Mutating a nanobody against a Sphingobacterium GIY-YIG domain-containing protein

Target sequence: MKHSVYIITDSNRAYLEVGYCTDITNRLHEIKNSATILFGKATKLSNIVYIANFQTQNEAKQRQQELQQFTRMQRERIIRMKNPNWLNLVPLTSPIETKKVVVYA

Starting nanobody, numbered sequentially along the chain: QVQLQESGGGLVQAGGSLRLSCAASGSISSSNIMGWYRQAPGKQRELVAVIYGSRSNYADSVKGRFTISRDNAKNTVYLQMDSLRPEDTAVYYCNANIVTGSADDYWGQGTQVTVSS

Here is the predicted structure of the unmutated complex.
């Protein structure tokens, strides 16, 4: 079982929220559904900009607590270490295109 | 522990195509996030493409021109680069993103891509 700690943001980078999950894809669906259905929020936390995986829940929870204590600038710094241009690391929206160029062996 | 071998770089005319390969050895899970970075002289390293499972994403500067793909059986990640431009000139690096608590950054040695106008 994969234990993940993530930072998710909206398209305007107004919020940097730290979370924990065991299935990041399912968690993203939950977040999208909850923001739309329960609160009617215009804000959509949809872009995973940091993710770290752990073997145990205890390790993941320790990292989550650490990141939750970070200031915004500290969270931005750890994001930029691996993701300097703030790419969404776990896209859900468009279907995966079948590649037209195939590796021929 | 993990070694990465990049290949496929070279010199190409603008508008041309190249395919980069990154073969990994050692114990990299097929569910890891893997990506391609590039760094031009005097510039900061840029993340140009990522793949996680069957999902991929791209920097805006390369969307529609670059395609990342993964062959799990060969433990290899590819970057197909089409419609190349002189501003794509850089050293391209493959990176394996693995769980925190072990080595976080597996980098290849880089492969030079040079696009002439």
């Amino acid at each position: 079982m994969k234990h993940s700690v993530y930072i998710i943001t909206d398209s305007n980078r107004a919020y940097l929220e730290v979370g924990y999950c065991t299935d990041i894809t399912n968690r993203l669906h939950e977040i999208k559904n909850s923001a739309t259905i329960l609160f009617g929020k215009a804000t959509k936390l949809s872009n995973i900009v940091y993710i770290a995986n752990f073997q145990t829940q205890n390790e993941a929870k320790q990292r989550q607590q650490e990141l939750q204590q970070f200031t915004r600038m500290q969270r931005e710094r750890i994001i930029r270490m691996k993701n300097p241009n703030w790419l969404n690391l776990v896209p859900l929206t468009s279907p995966i295109e079948t590649k037209k160029v195939v590796v021929y062996a | 522990q993990v070694q990465l071998q990049e290949s496929g770089g070279g010199l190409v005319q603008a508008g041309g195509s190249l395919r980069l390969s990154c073969a990994a050895s050692g114990s990299i899970s097929s569910s890891n996030i893997m990506g391609w970075y590039r760094q031009a002289p005097g510039k900061q390293r840029e993340l140009v493409a990522v793949i996680y499972g069957s999902r991929s994403n791209y920097a805006d500067s390369v969307k529609g021109r670059f395609t990342i793909s993964r062959d799990n059986a060969k433990n290899t990640v590819y970057l197909q680069m089409d419609s190349l431009r002189p501003e794509d000139t850089a050293v391209y690096y493959c990176n394996a993103n693995i769980v925190t608590g072990s080595a976080d950054d597996y980098w290849g040695q880089g492969t030079q891509v040079t696009v002439s106008s």

All structures here are computed models, and the binding outcomes are predicted from them, not measured.

1. The first candidate changed serine 31 to glutamate in CDR1 and valine 50 to tryptophan in CDR2. Ser31 had grazed target Lys2, and Val50 had rested against target Leu87 and Leu89. Predicted affinity was much lower, and no reliable complex emerged. The large indole may have crowded the leucines, although the two mutations could not be judged separately.

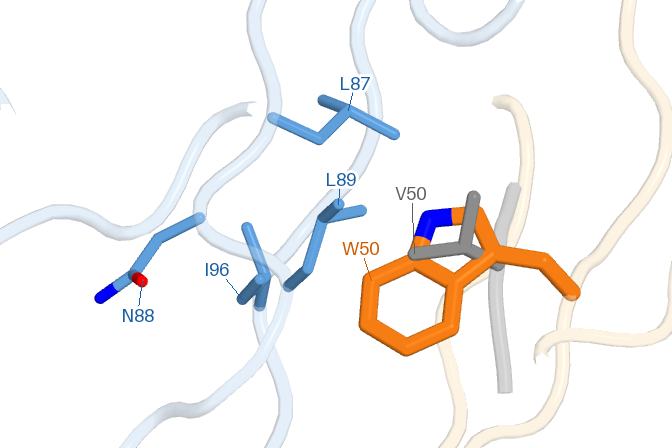
Valine 50 to tryptophan near target Leu87 and Leu89, with the old side chain gray, the new one orange and target residues blue. In every panel, a dashed line is a polar contact in that particular model; the discussion ignores those that don't recur across predictions.

2. Arginine 55 to isoleucine altered a CDR2 residue that lay against target Pro91 and hydrogen-bonded to its backbone. The candidate was expected to be a weaker binder, and its placement was uncertain. Isoleucine's side chain cannot donate a hydrogen bond, which may have mattered in this parent.

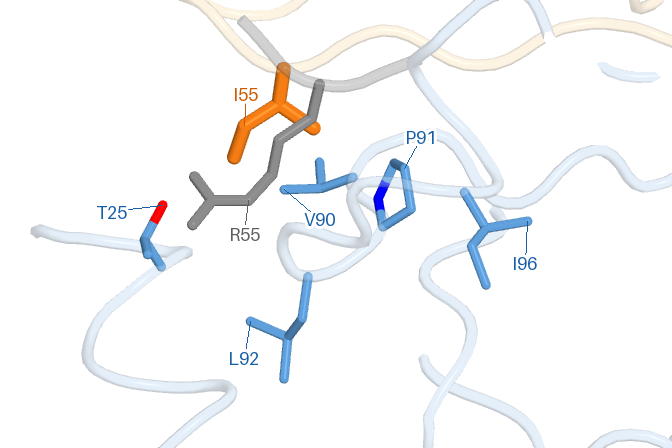
Arginine 55 to isoleucine near target Val90, Pro91 and Leu92.

3. This candidate combined serine 54 to asparagine, serine 56 to aspartate and tyrosine 58 to isoleucine in CDR2 with aspartate 105 to asparagine in CDR3. Ser54 had no lasting contact, while the other three brushed target Pro91, Leu87 and Lys82, respectively. Predicted affinity decreased sharply, with no dependable binding geometry. Such faint contacts did not explain the loss.

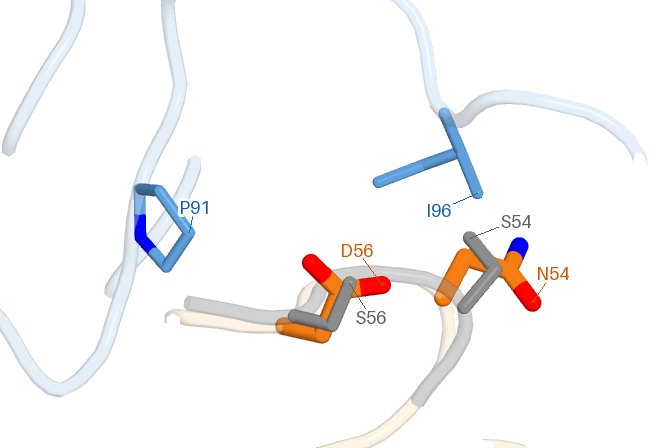
Serine 54 to asparagine and serine 56 to aspartate near target Pro91, overlaid on the parent's pose.

4. Aspartate 105 to tyrosine was tested alone, at the position skimming target Lys82. The candidate was expected to be a much weaker binder and could not be placed with confidence. A negative charge near the lysine may have mattered more than the light contact suggested.

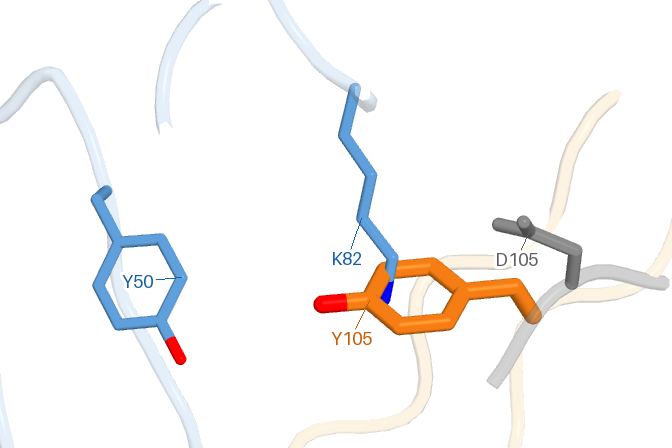
Aspartate 105 to tyrosine near target Tyr50 and Lys82, overlaid on the parent's pose.

5. Tyrosine 52 to methionine in CDR2 was paired with asparagine 97 to alanine in CDR3. Tyr52 had packed against target Ile24 and Val90, and Asn97 had hydrogen-bonded to target Lys82. Predicted affinity was far lower, and the model gave no trustworthy complex. Losing either the flat ring or the polar amide could have been responsible.

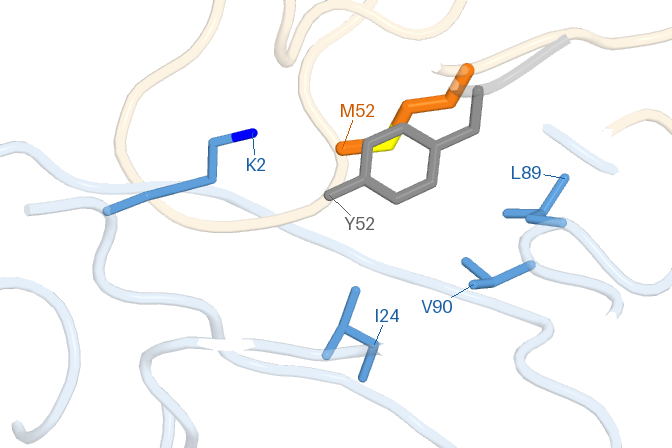
Tyrosine 52 to methionine near target Ile24 and Val90, overlaid on the parent's pose.

6. Serine 31 to aspartate changed only the CDR1 residue that grazed target Lys2. Predicted affinity increased, and the candidate became the parent. Asp31 lay against that lysine, formed a salt bridge with it and added a hydrogen bond through its own backbone, so charge complementarity was the likely benefit. Elsewhere in this model, Asp105 formed a salt bridge with target Lys82, while Arg55 no longer hydrogen-bonded to target Pro91.

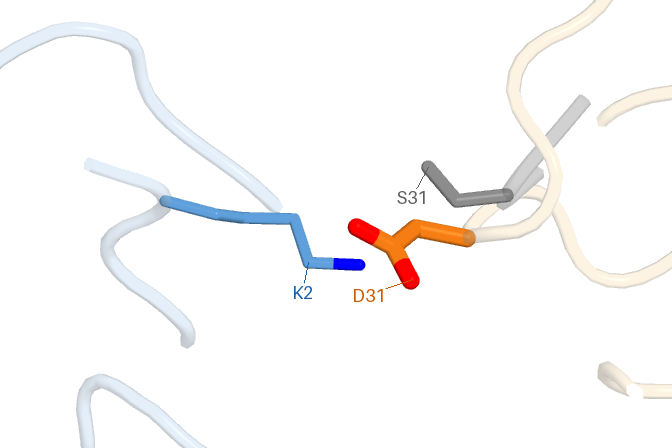
Serine 31 to aspartate beside target Lys2.

7. Tyrosine 52 to tryptophan and serine 56 to isoleucine enlarged two CDR2 residues, the first seated on target Ile24 and Val90 and the second just reaching target Pro91. A much weaker binder was expected, with no reliable pose. Aromatic character at 52 had been preserved, so either the site needed tyrosine's particular shape or Ile56 interfered.

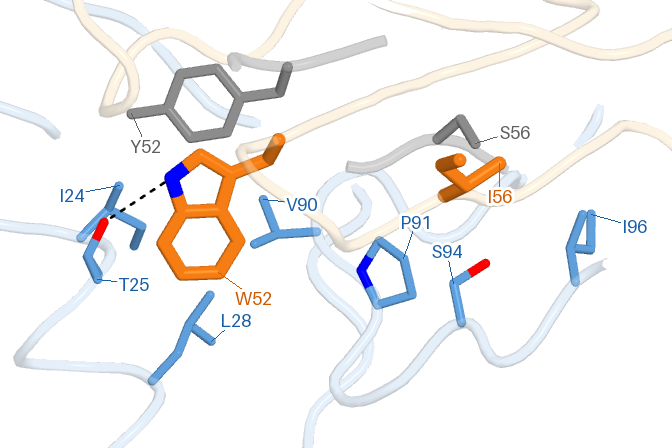
Tyrosine 52 to tryptophan and serine 56 to isoleucine near target Ile24, Val90 and Pro91.

8. Tyrosine 52 to isoleucine came with three CDR3 mutations: valine 99 to phenylalanine, threonine 100 to arginine and aspartate 105 to histidine. Tyr52 had covered target Ile24 and Val90, Asp105 had paired with target Lys82, and the other two had no persistent contacts in this parent. Predicted affinity decreased greatly, leaving the binding geometry unresolved. Removing both the ring and the salt bridge was a plausible cause.

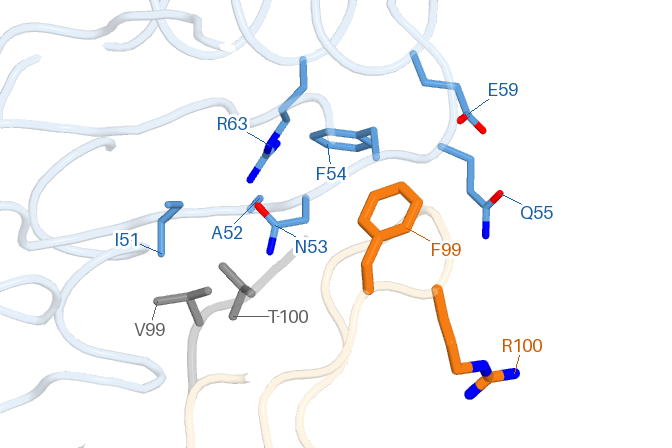
Valine 99 to phenylalanine and threonine 100 to arginine near target Asn53, Phe54 and Gln55, overlaid on the parent's pose.

9. Threonine 100 to methionine and aspartate 105 to tryptophan placed larger, mostly nonpolar groups in CDR3. Only Asp105 had held a steady contact, its salt bridge to target Lys82. Predicted affinity was much lower, without a credible complex. The missing carboxylate was the likelier cause, given the result with tyrosine at 105.

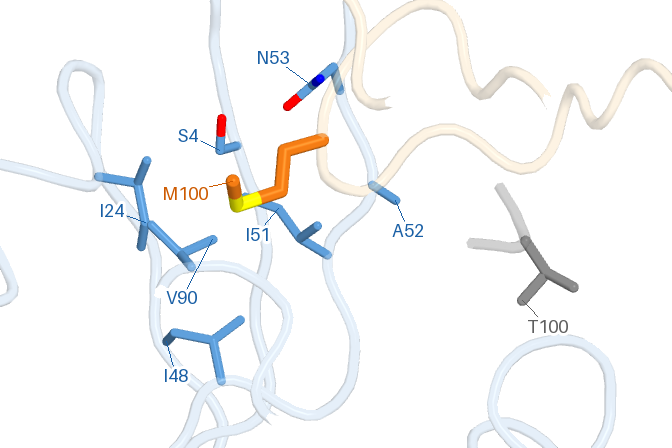
Threonine 100 to methionine near target Ile51, Ala52 and Asn53, overlaid on the parent's pose.

10. The next candidate carried aspartate 31 to tyrosine and serine 54 to valine. Asp31 had engaged target Lys2, whereas Ser54 made no regular contact. It was expected to be a far weaker binder, and its position on the target was doubtful. Tyrosine could not supply the salt bridge, though Val54 may also have disturbed CDR2.

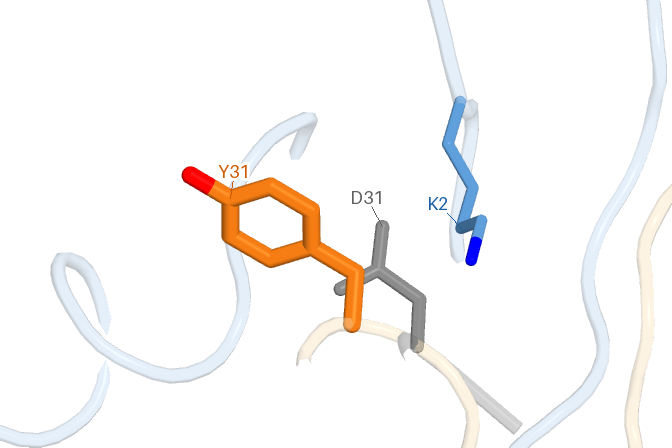
Aspartate 31 to tyrosine beside target Lys2.

11. Glycine 101 to valine and serine 102 to methionine altered the middle of CDR3. Gly101 had no stable contact, and Ser102 lightly touched target Asn53 and Phe54. Predicted affinity decreased. Val101 only brushed target Asn53 and Met102 found no consistent partner, so the added hydrophobic surface apparently gained little and may have restricted the loop.

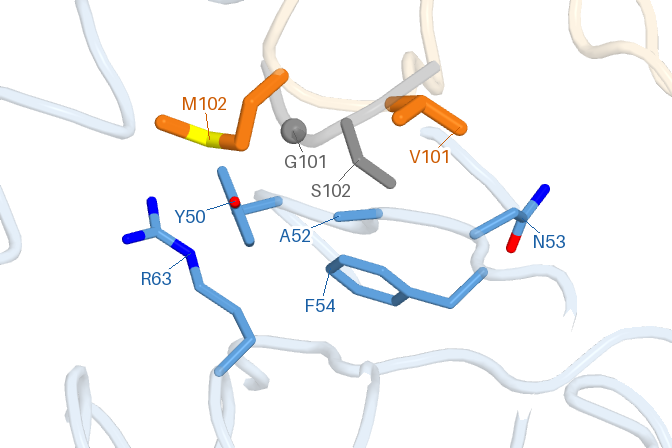
Glycine 101 to valine and serine 102 to methionine near target Asn53 and Phe54.

12. Aspartate 31 to histidine was combined with serine 102 to tyrosine. Asp31 had paired with target Lys2, and Ser102 had skimmed target Asn53 and Phe54. The candidate was expected to be a weaker binder. Tyr102 packed against target Phe54, and binder Asn57, Val99 and Thr100 gained contacts with target Pro95, Ala52 and Tyr50, respectively. His31, however, lost hold of target Lys2, which may have outweighed those gains.

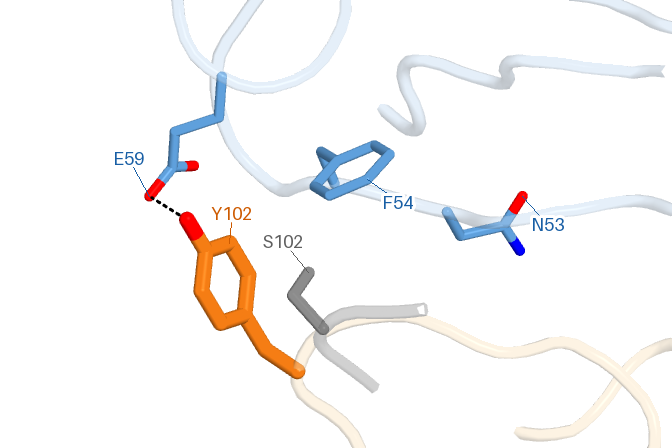
Serine 102 to tyrosine near target Asn53 and Phe54.

13. Valine 50 to alanine and arginine 55 to threonine in CDR2 accompanied asparagine 95 to aspartate and glycine 101 to arginine in CDR3. Val50 had rested on target Leu87 and Leu89, and Arg55 on target Pro91 and Leu92. Asn95 had grazed target Lys82, and Gly101 had no steady partner. Predicted affinity was lower. Asp95 formed a salt bridge with target Lys82, but Ala50 scarcely reached its leucines, Thr55 kept only the proline, and Arg101 merely brushed target Phe54 and Arg63. Thinner hydrophobic packing may have cost more than the new charge pair returned.

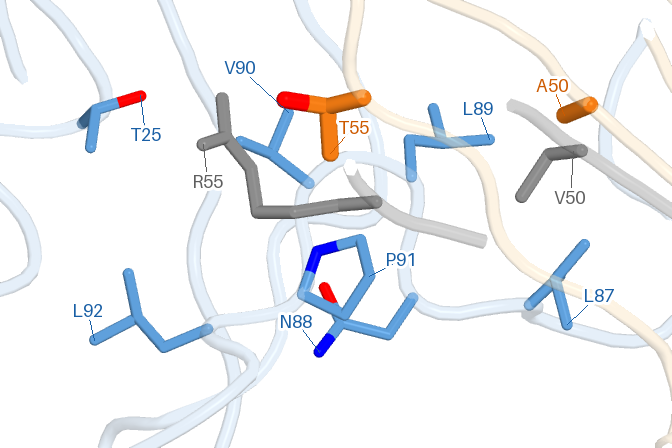
Arginine 55 to threonine and valine 50 to alanine near target Leu87, Leu89 and Pro91.

14. Aspartate 105 to asparagine, by itself, replaced the charged partner of target Lys82 with a neutral group of nearly the same shape. Predicted affinity decreased steeply, and no dependable complex was found. With size essentially unchanged, this was the clearest indication that the position needed a negative charge.

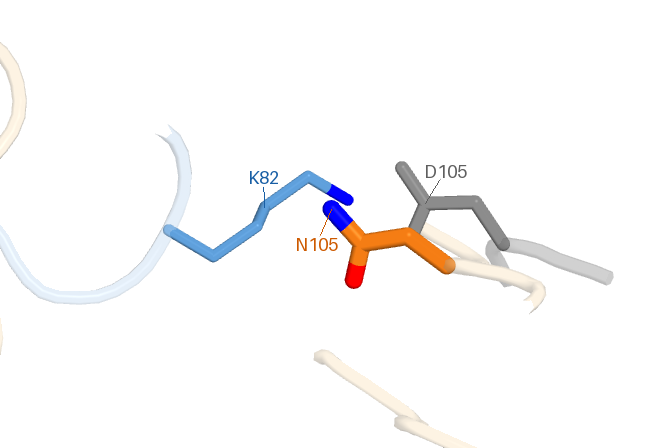
Aspartate 105 to asparagine beside target Lys82, overlaid on the parent's pose.

15. Arginine 55 to glutamine was joined by glycine 101 to isoleucine. Arg55 had lain against target Pro91 and Leu92, while Gly101 lacked a lasting contact. A weaker binder was expected. Gln55 kept the proline, lost the leucine and hydrogen-bonded to target Thr93, and Ile101 found no partner. As with valine, a branched residue at 101 may have stiffened the loop without adding useful packing.

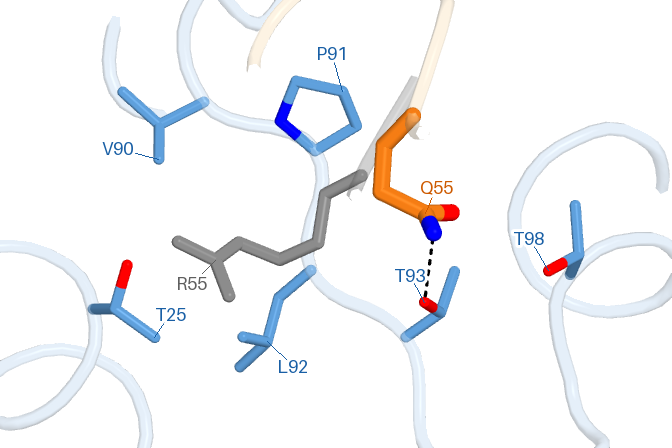
Arginine 55 to glutamine near target Pro91, Leu92 and Thr93.

16. Tyrosine 52 to arginine singled out the ring that sat on target Ile24 and Val90. Predicted affinity was much lower, and the pose was unreliable. A flexible, charged side chain was probably a poor substitute against these nonpolar residues.

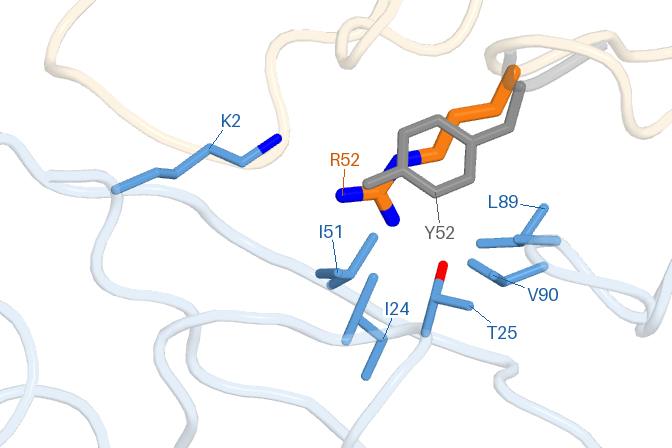
Tyrosine 52 to arginine near target Ile24 and Val90, overlaid on the parent's pose.

17. This candidate changed tyrosine 52 to leucine, serine 54 to histidine, asparagine 57 to isoleucine and valine 99 to tryptophan. Tyr52 had contacted target Ile24 and Val90, while Asn57 had packed against target Leu87 and Pro91 and hydrogen-bonded to the backbone of target Asn88. Neither Ser54 nor Val99 had a stable contact. It was expected to be a far weaker binder and had no convincing placement. Losing the ring or the amide could have sufficed, and the extra bulk may have contributed.

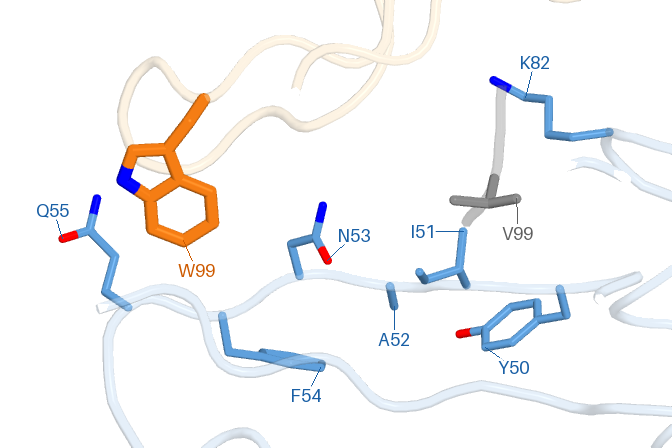
Valine 99 to tryptophan near target Ala52, Asn53 and Phe54, overlaid on the parent's pose.

18. Isoleucine 33 to leucine in CDR1 and arginine 55 to isoleucine in CDR2 came with valine 99 to alanine and alanine 103 to glycine in CDR3. Ile33 had touched target Ile51, Arg55 had rested on target Pro91 and Leu92, and the CDR3 pair had no persistent contacts. Predicted affinity was higher, making this the new parent. Leu33 now met target Leu89, and Ile55 kept the proline. Ala99 nestled against target Asn53, Phe54 and Gln55, Gly103 lightly touched that region and target Lys82, and the Asn97 backbone hydrogen-bonded to target Asn53. Smaller residues may have let CDR3 approach the target strand, but no single mutation could be credited. Ile55 alone had lowered predicted affinity in the starting design, so it was either tolerated in this setting or offset by the others.

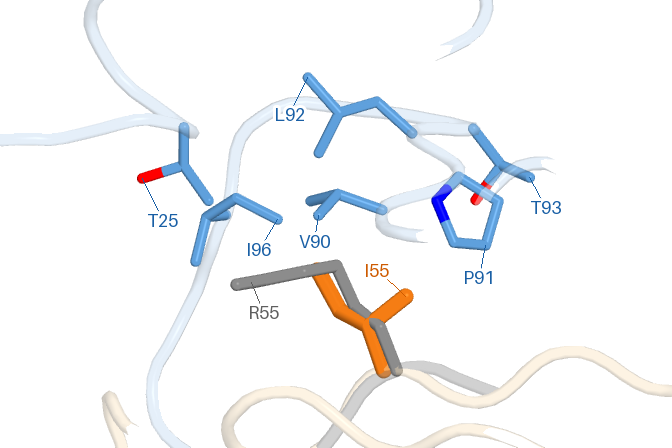
Arginine 55 to isoleucine near target Val90, Pro91 and Leu92.

19. Methionine 34 to valine in CDR1 was paired with glycine 101 to arginine. Met34 had no regular target contact, and Gly101 now skimmed target Phe54, Gln55 and Glu59. The candidate was expected to be a stronger binder, and both mutations were kept. Arg101 lay against target Glu59 and formed a salt bridge with it, a likely source of the gain, though Val34, still without a contact, could have acted indirectly. Arg101 had not made this pair in candidate 13, suggesting that its value depended on how CDR3 sat.

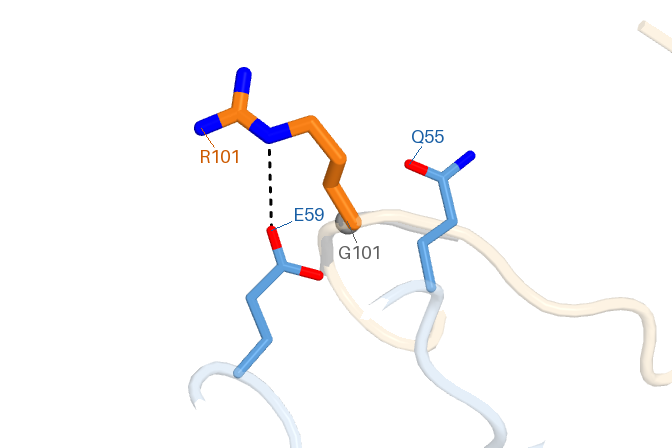
Glycine 101 to arginine near target Gln55 and Glu59.

Candidate 19 was the best design overall, with a confidently modeled interface and a predicted affinity much higher than that of the starting nanobody. It carried Asp31, Leu33, Val34, Ile55, Ala99, Arg101 and Gly103.

Final sequence: QVQLQESGGGLVQAGGSLRLSCAASGSISSDNLVGWYRQAPGKQRELVAVIYGSISNYADSVKGRFTISRDNAKNTVYLQMDSLRPEDTAVYYCNANIATRSGDDYWGQGTQVTVSS

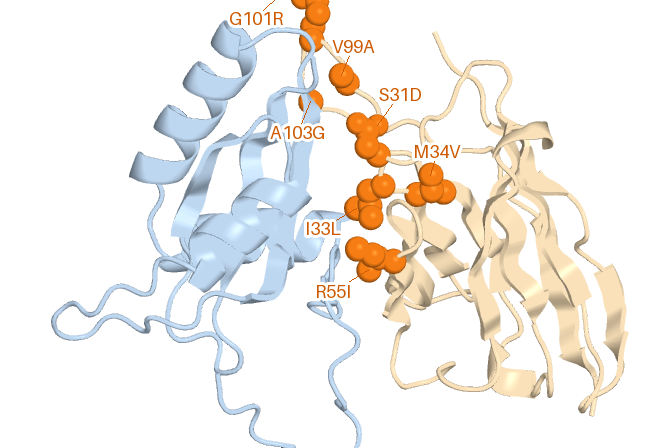
The final complex, with the target pale blue, the binder pale orange and side chains that differ from the start shown as orange spheres.

The predictions favored a binder that complemented three target charges: Asp105 for target Lys82, Arg101 for target Glu59, and Asp31 for target Lys2, although this last pair retained only its backbone hydrogen bond in the final model. They also favored well-fitted nonpolar contacts, with Tyr52 on target Ile24 and Val90, Val50 and Leu33 on target Leu89, and Ile55 on target Pro91. Asn57 supplied an amide for the backbone of target Asn88. Framework Tyr37 and Leu47, never mutated, held target Lys82 and target Asn85 and Leu87, respectively.

Along target Ile51 to Gln55, the models favored a close-lying CDR3, with small residues at 99 and 103 and hydrogen bonds from Asn97 and the Thr100 backbone. They argued most clearly against neutralizing Asp105 or replacing Tyr52 and, less firmly because other mutations were present, against removing Asp31, resizing Val50 or adding hydrophobic bulk at positions 99 to 102.